# Interface mutations in a minibinder against a cupin domain protein

Target, a cupin domain protein from Eubacteriales (possibly one domain of it): MSFVRKAGEREAIEKEGAQGGPGTMRAHKLINQDEELLNKGRLFNDIVLEKGCGVGYHQHVGDAELYYILSGEAQYNDNGSIVTLHPGDLTFTGPGEYHGITNEKEEPLRFIALVVYE

Starting minibinder, 91 residues: QPFSPRKALELEQYYKRAKLRLERGYNDPDENMNGYEQVARQVREAVASDGEAAAREARAYLRDLLDAVRRLQKNPEIVAEFEALARPLVQ

Structure prediction before any mutation:
């Protein structure tokens, strides 16, 4: 399998209260199904959180998630420890671990999320 | 023909993840249903490409997951949706 997906062809989604978090999570799907990650993952998204928006603190079960910060500033909850993230920072949350992310700044927070299976 | 080792492992992994989330009471409806759909997809592919022995094994995984969903899934819309998806596959 080989494909090119242009930026204008991406499926857009909006989710209110993502993982019990505040406001709206806007995302574009970079892959559309697990087969595009060889069944080794389920999510590869370009995510934007406006001021006051976030993905709630939640546990990963049977998978792990990485965030890669593209722009803006994030308040990140890493298993209960609050960390401020900046562009170029990477996070990894393994199976059984918890995380959440919010934007408290005026500049939109944009990051890449990748979920891989354990 | 039985499953290839790779396909058997992939189906088992999808099945285990779906059951683990269900047993832990994981409550995101979209993510729950996606996990169930992935098991059903693997079963459909096994039936199409891997022969009768593999199809029988794959259906056993899906049947067991369906039973677990009926017992443990707290969202009746997800139960109904998965029952509709699984019924033609489990025979």

The target site comprises Asp34 and Glu35 in helix; Lys15, Arg42, Gln59, Val61, Asp63 and Tyr117 on strands; and Gln19, Gln33, Leu38, Asn39, Gly62 and Glu118 in loops. All structures and binding outcomes here are computed predictions, not measurements.

Each trial mutates the reference, which is the best binder so far, and is compared with it.

## Trial 1: R41Y

Arg41, on binder helix 2, lies against target Glu35, forms a salt bridge with it and hydrogen-bonds to Asn39. Tyrosine brings a large predicted loss. The variant cannot be placed reliably on the target, perhaps because a neutral ring cannot replace the charge pair.

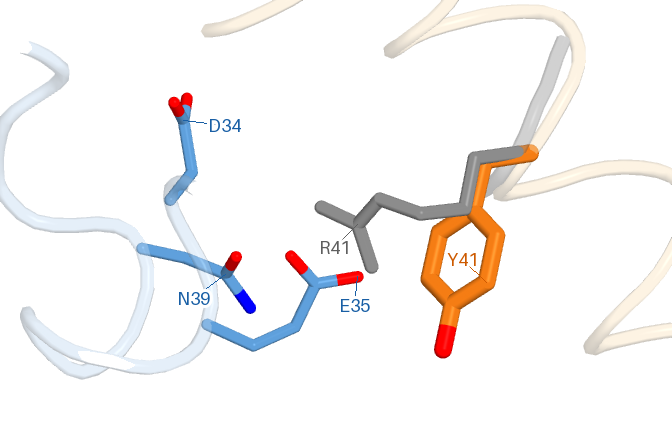
R41Y laid onto the reference pose, with the old side chain gray, the new one orange, and target Asp34, Glu35 and Asn39 blue. In every panel, a dashed line is a polar contact in that particular model; only those that persist from model to model count as bonds in the text.

## Trial 2: E10I

Glu10, on binder helix 1, only grazes target Leu38 and Asn39. The result is a predicted gain, and E10I enters the reference. Ile10 rests against Asn39, suggesting that a nonpolar side chain fits this edge better than a carboxylate. Binder Arg41 also gains a hydrogen bond to target Gln33, while losing the one to Asn39 and its packing against Glu35.

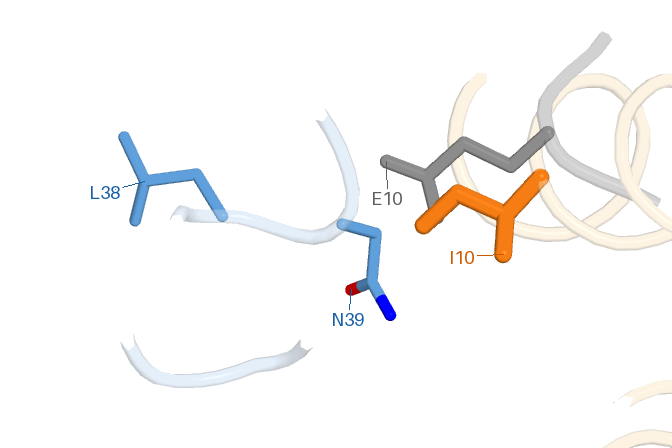
E10I beside target Leu38 and Asn39.

## Trial 3: Y14H

Tyr14, on binder helix 1, hydrogen-bonds to target Asp34 and Asn39 and nestles against both and Tyr117. A large predicted loss follows. No dependable bound structure emerges; histidine may be too short to span these partners.

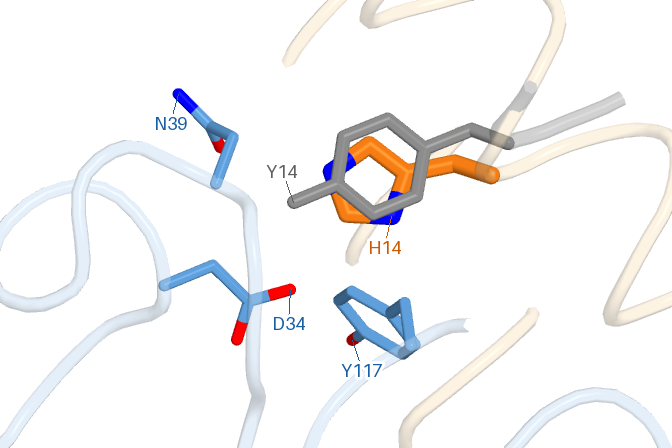
Y14H with target Asp34, Asn39 and Tyr117.

## Trial 4: R21T

Arg21, on binder helix 1, forms a salt bridge with target Asp63, lies along Val61 and hydrogen-bonds to its backbone, all near the like-charged Arg42. Threonine gives a predicted loss. Thr21 retains only the Val61 packing, and binder Arg17 loses its packing against target Gly62. Arginine's polar contacts apparently outweigh any repulsion from Arg42.

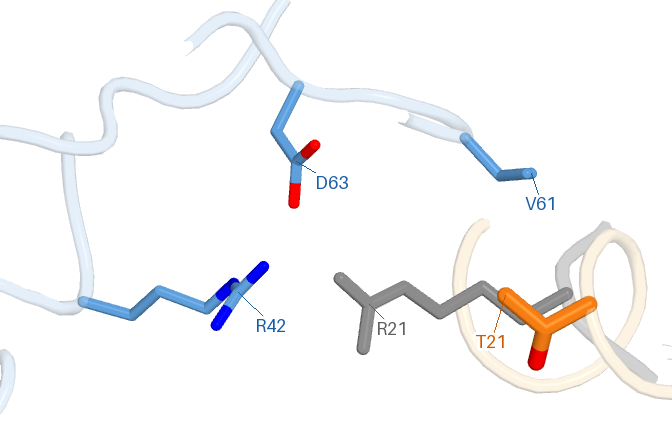
R21T with target Arg42, Val61 and Asp63.

## Trial 5: D28A+R41K

Asp28, in a binder loop, pairs with target Lys15 and hydrogen-bonds to Gln19. Binder Arg41 pairs with target Glu35 and hydrogen-bonds to Gln33. Together the mutations yield a predicted gain, and both are carried forward. Ala28 has no lasting contact, while Lys41 keeps just the Glu35 salt bridge. These contacts do not explain the gain, and this trial cannot credit either mutation alone.

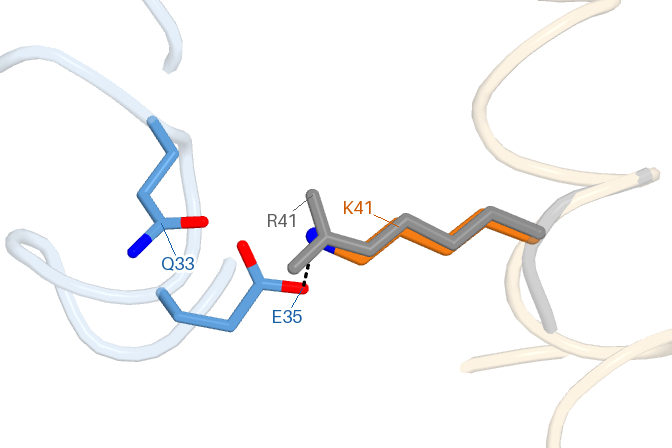
R41K with target Gln33 and Glu35.

## Trial 6: R24V

Arg24, on binder helix 1, makes only glancing contact with target Val61. Valine produces a predicted gain and joins the reference. Its contact is just as light, so the cause is unclear, though a small uncharged group may sit more easily beside nonpolar Val61.

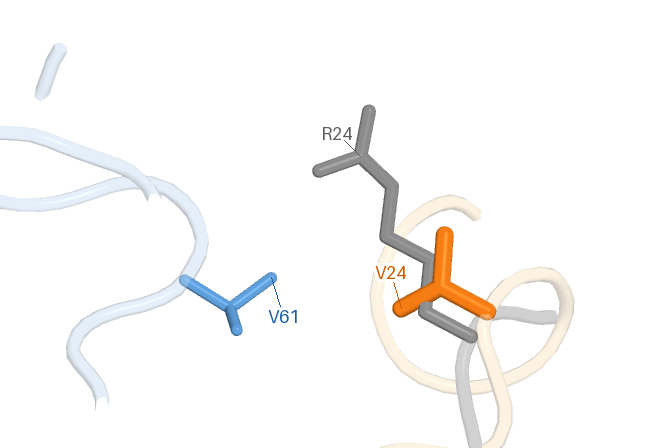
R24V beside target Val61.

## Trial 7: Y14F+R21V

Binder Tyr14 hydrogen-bonds to target Asp34 and Asn39 and leans on Tyr117, while binder Arg21 engages target Val61 and Asp63. The predicted loss is large. No trustworthy placement is found. Phenylalanine lacks the hydroxyl and valine lacks arginine's charge and reach, so either or both could be responsible.

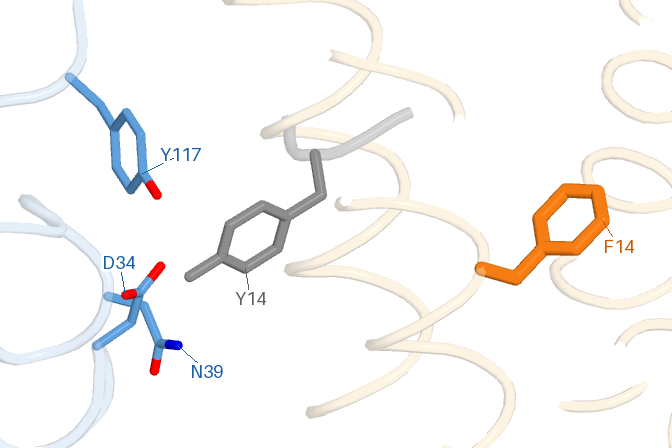
Y14F laid onto the reference pose, with target Asp34, Asn39 and Tyr117.

## Trial 8: R21G+K41L

Binder Arg21 contacts target Val61 and pairs with Asp63, and binder Lys41 pairs with target Glu35. This combination shows a large predicted loss. Its bound arrangement is uncertain. Removing both salt bridges is a plausible cause, and glycine may also loosen helix 1, but the effects cannot be separated.

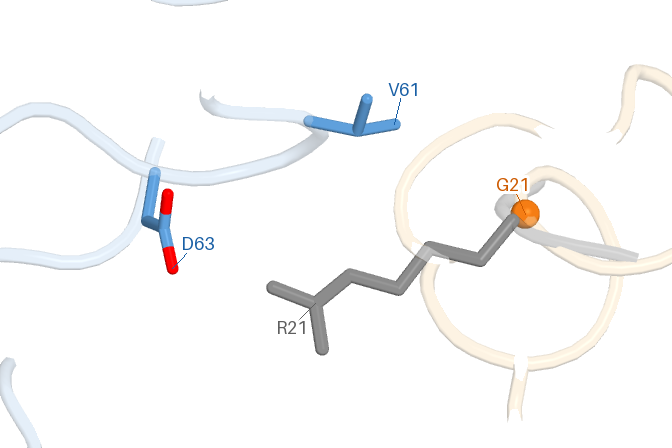
R21G laid onto the reference pose, with target Val61 and Asp63.

## Trial 9: R17Y

Arg17, on binder helix 1, lies against target Gly62 and Tyr117 and hydrogen-bonds to the Gly62 backbone. With tyrosine comes a large predicted loss. The complex is not reliably modelled; a rigid ring probably cannot follow arginine's path to that backbone.

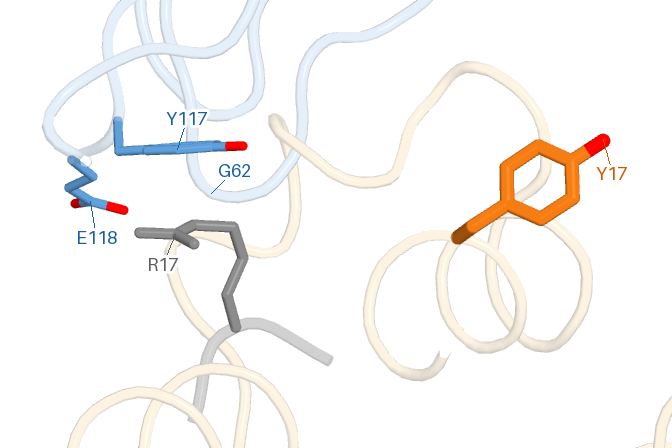
R17Y laid onto the reference pose, with target Gly62, Tyr117 and Glu118.

## Trial 10: R17M

Methionine replaces the same binder arginine, which spans target Tyr117 and the Gly62 backbone. The outcome is again a large predicted loss, with no convincing bound structure. Methionine is long and flexible but its side chain donates no hydrogen bond, which suggests that arginine's charged tip matters.

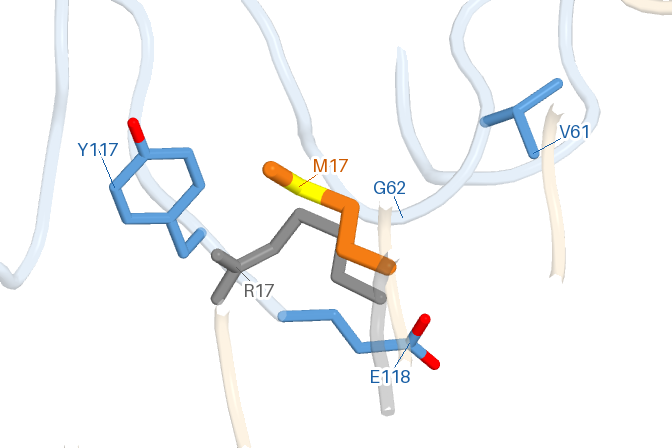
R17M with target Val61, Gly62, Tyr117 and Glu118.

## Trial 11: V24E+Q42A

Binder Val24 brushes target Val61, and Gln42, on binder helix 2, brushes target Glu35 and Asn39. The pair gives a large predicted loss. Glu24 now presses on Val61, Ala42 has no persistent partner, and binder Glu31 adds packing against target Arg42. The contacts offer no clear explanation. A carboxylate beside Val61 may be costly to desolvate, but Q42A could also contribute.

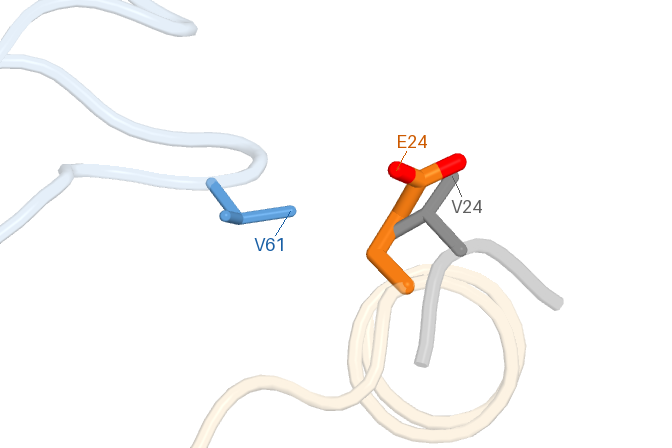
V24E beside target Val61.

## Trial 12: Y14H

In the current reference, binder Tyr14 still hydrogen-bonds to target Asp34 and Asn39 and sits against them and Tyr117. Histidine causes a large predicted loss in this background too. This time the variant can be placed, and His14 keeps only the Tyr117 contact. Ring packing alone appears insufficient without the reach to Asp34 and Asn39.

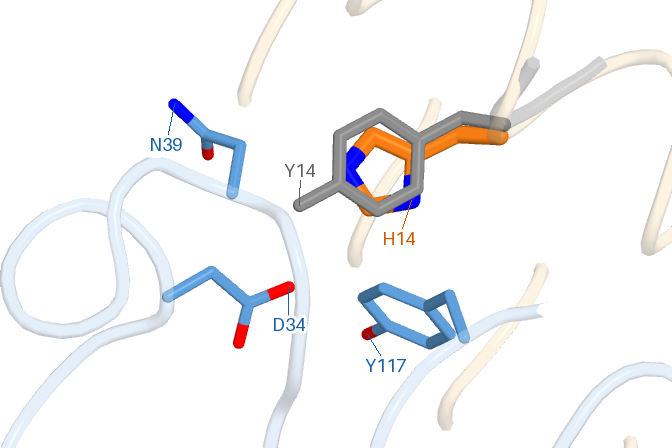
Y14H beside target Asp34, Asn39 and Tyr117.

## Trial 13: A28D

Binder Ala28, which has no stable target contact, reverts to aspartate. A predicted gain makes this variant the reference. Asp28 hydrogen-bonds to target Gln19, a likely source of the benefit, while binder Glu31 gives up its own bond to Gln19 and settles against target Arg42. The gain in trial 5 therefore probably came from R41K, although position 24 has changed since.

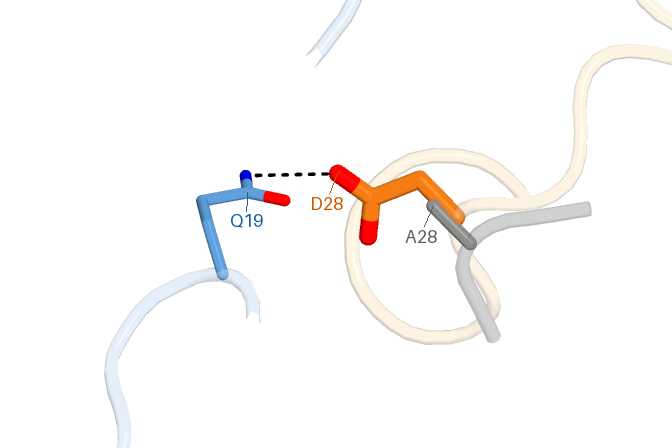
A28D with target Gln19.

## Trial 14: R17F

Binder Arg17 continues to hydrogen-bond to the backbone of target Gly62 and to rest on Gly62 and Tyr117. Phenylalanine leads to a large predicted loss. The ring touches target Gly62, Asp63 and Tyr117 but cannot make the hydrogen bond, which may be the main cost. Elsewhere, binder Asp28 loses its bond to target Gln19, and binder Glu31 no longer presses on target Arg42 or sits near Asp63.

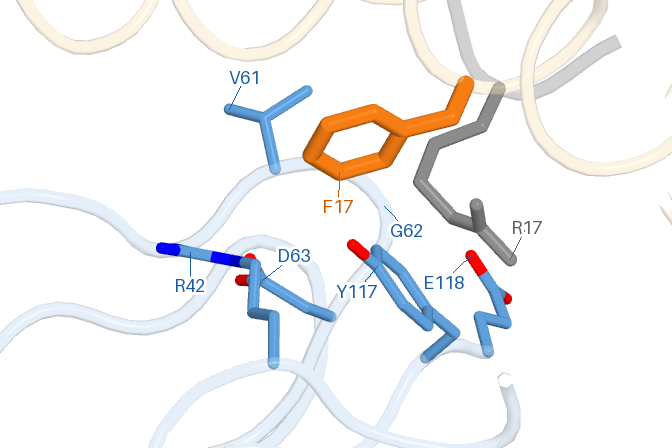
R17F among target Arg42, Val61, Gly62, Asp63, Tyr117 and Glu118.

## Trial 15: D30Y+Q42L

On binder helix 2, Asp30 forms a salt bridge with target Lys15, and Gln42 skims target Glu35 and Asn39. Predicted binding is essentially unchanged, so the reference stands. Tyr30 hardly reaches Lys15, and Leu42 finds no regular partner. Binder Val24 closes onto target Val61, and binder Glu45 is no longer near the like-charged target Glu35. These shifts may offset the lost salt bridge, or that bridge may matter little.

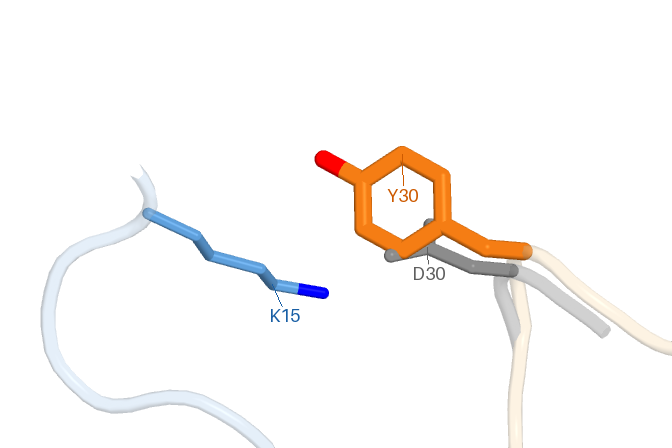
D30Y with target Lys15.

## Trial 16: R17I

Isoleucine replaces binder Arg17, the partner of target Gly62 and Tyr117. The variant registers a large predicted loss. Ile17 still lies against both residues but lacks the backbone hydrogen bond, and binder Glu31 loses its packing against target Arg42. As with the other replacements here, bulk seems no substitute for arginine's guanidinium group.

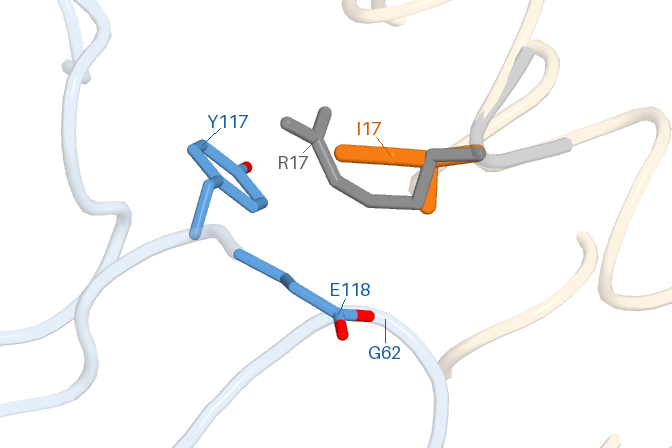
R17I with target Gly62, Tyr117 and Glu118.

## The best design and what the target wants

The best design is the reference from trial 13. It differs from the start by E10I+R24V+R41K and shows a large predicted gain over it, with a confidently modelled interface.

Final sequence: QPFSPRKALILEQYYKRAKLRLEVGYNDPDENMNGYEQVAKQVREAVASDGEAAAREARAYLRDLLDAVRRLQKNPEIVAEFEALARPLVQ

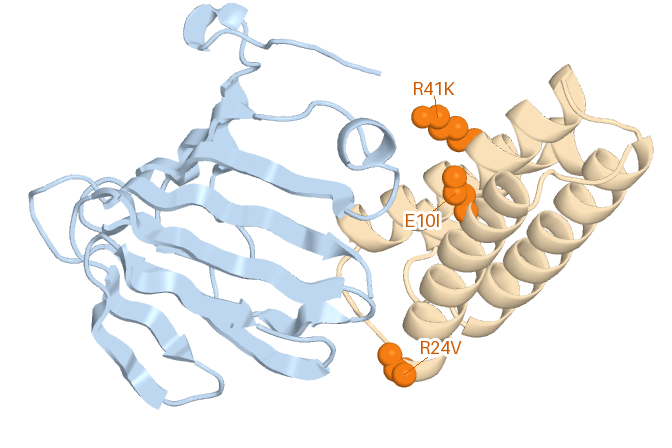
The final complex, with the target pale blue, the binder pale orange, and the side chains that differ from the start as orange spheres.

The predictions favor an interface carried by three residues on binder helix 1. Tyr14 hydrogen-bonds to target Asp34 and Asn39 while resting on Tyr117. Arg17 reaches the target's Gly62 backbone, and Arg21 joins the target's Val61 backbone and Asp63. Each appears to need both its length and its polar tip.

Around this core, they favor branched nonpolar side chains at binder positions 10 and 24, beside target Asn39 and Val61 respectively. They also favor aspartate at 28 for target Gln19 and a positive residue at 41, probably best as lysine, for target Glu35. Binder Glu31 pairs with target Arg42, and binder Leu20 and Tyr26 cover target Val61, but these positions are untested. Binder positions 30 and 42 tolerate one joint substitution.

The predictions argue against aromatic or purely nonpolar residues at binder position 17, shorter side chains at 14 or 21, and an uncharged residue at 41. Phenylalanine at 14 and glutamate at 24 are also suspect, though each is seen only alongside another mutation.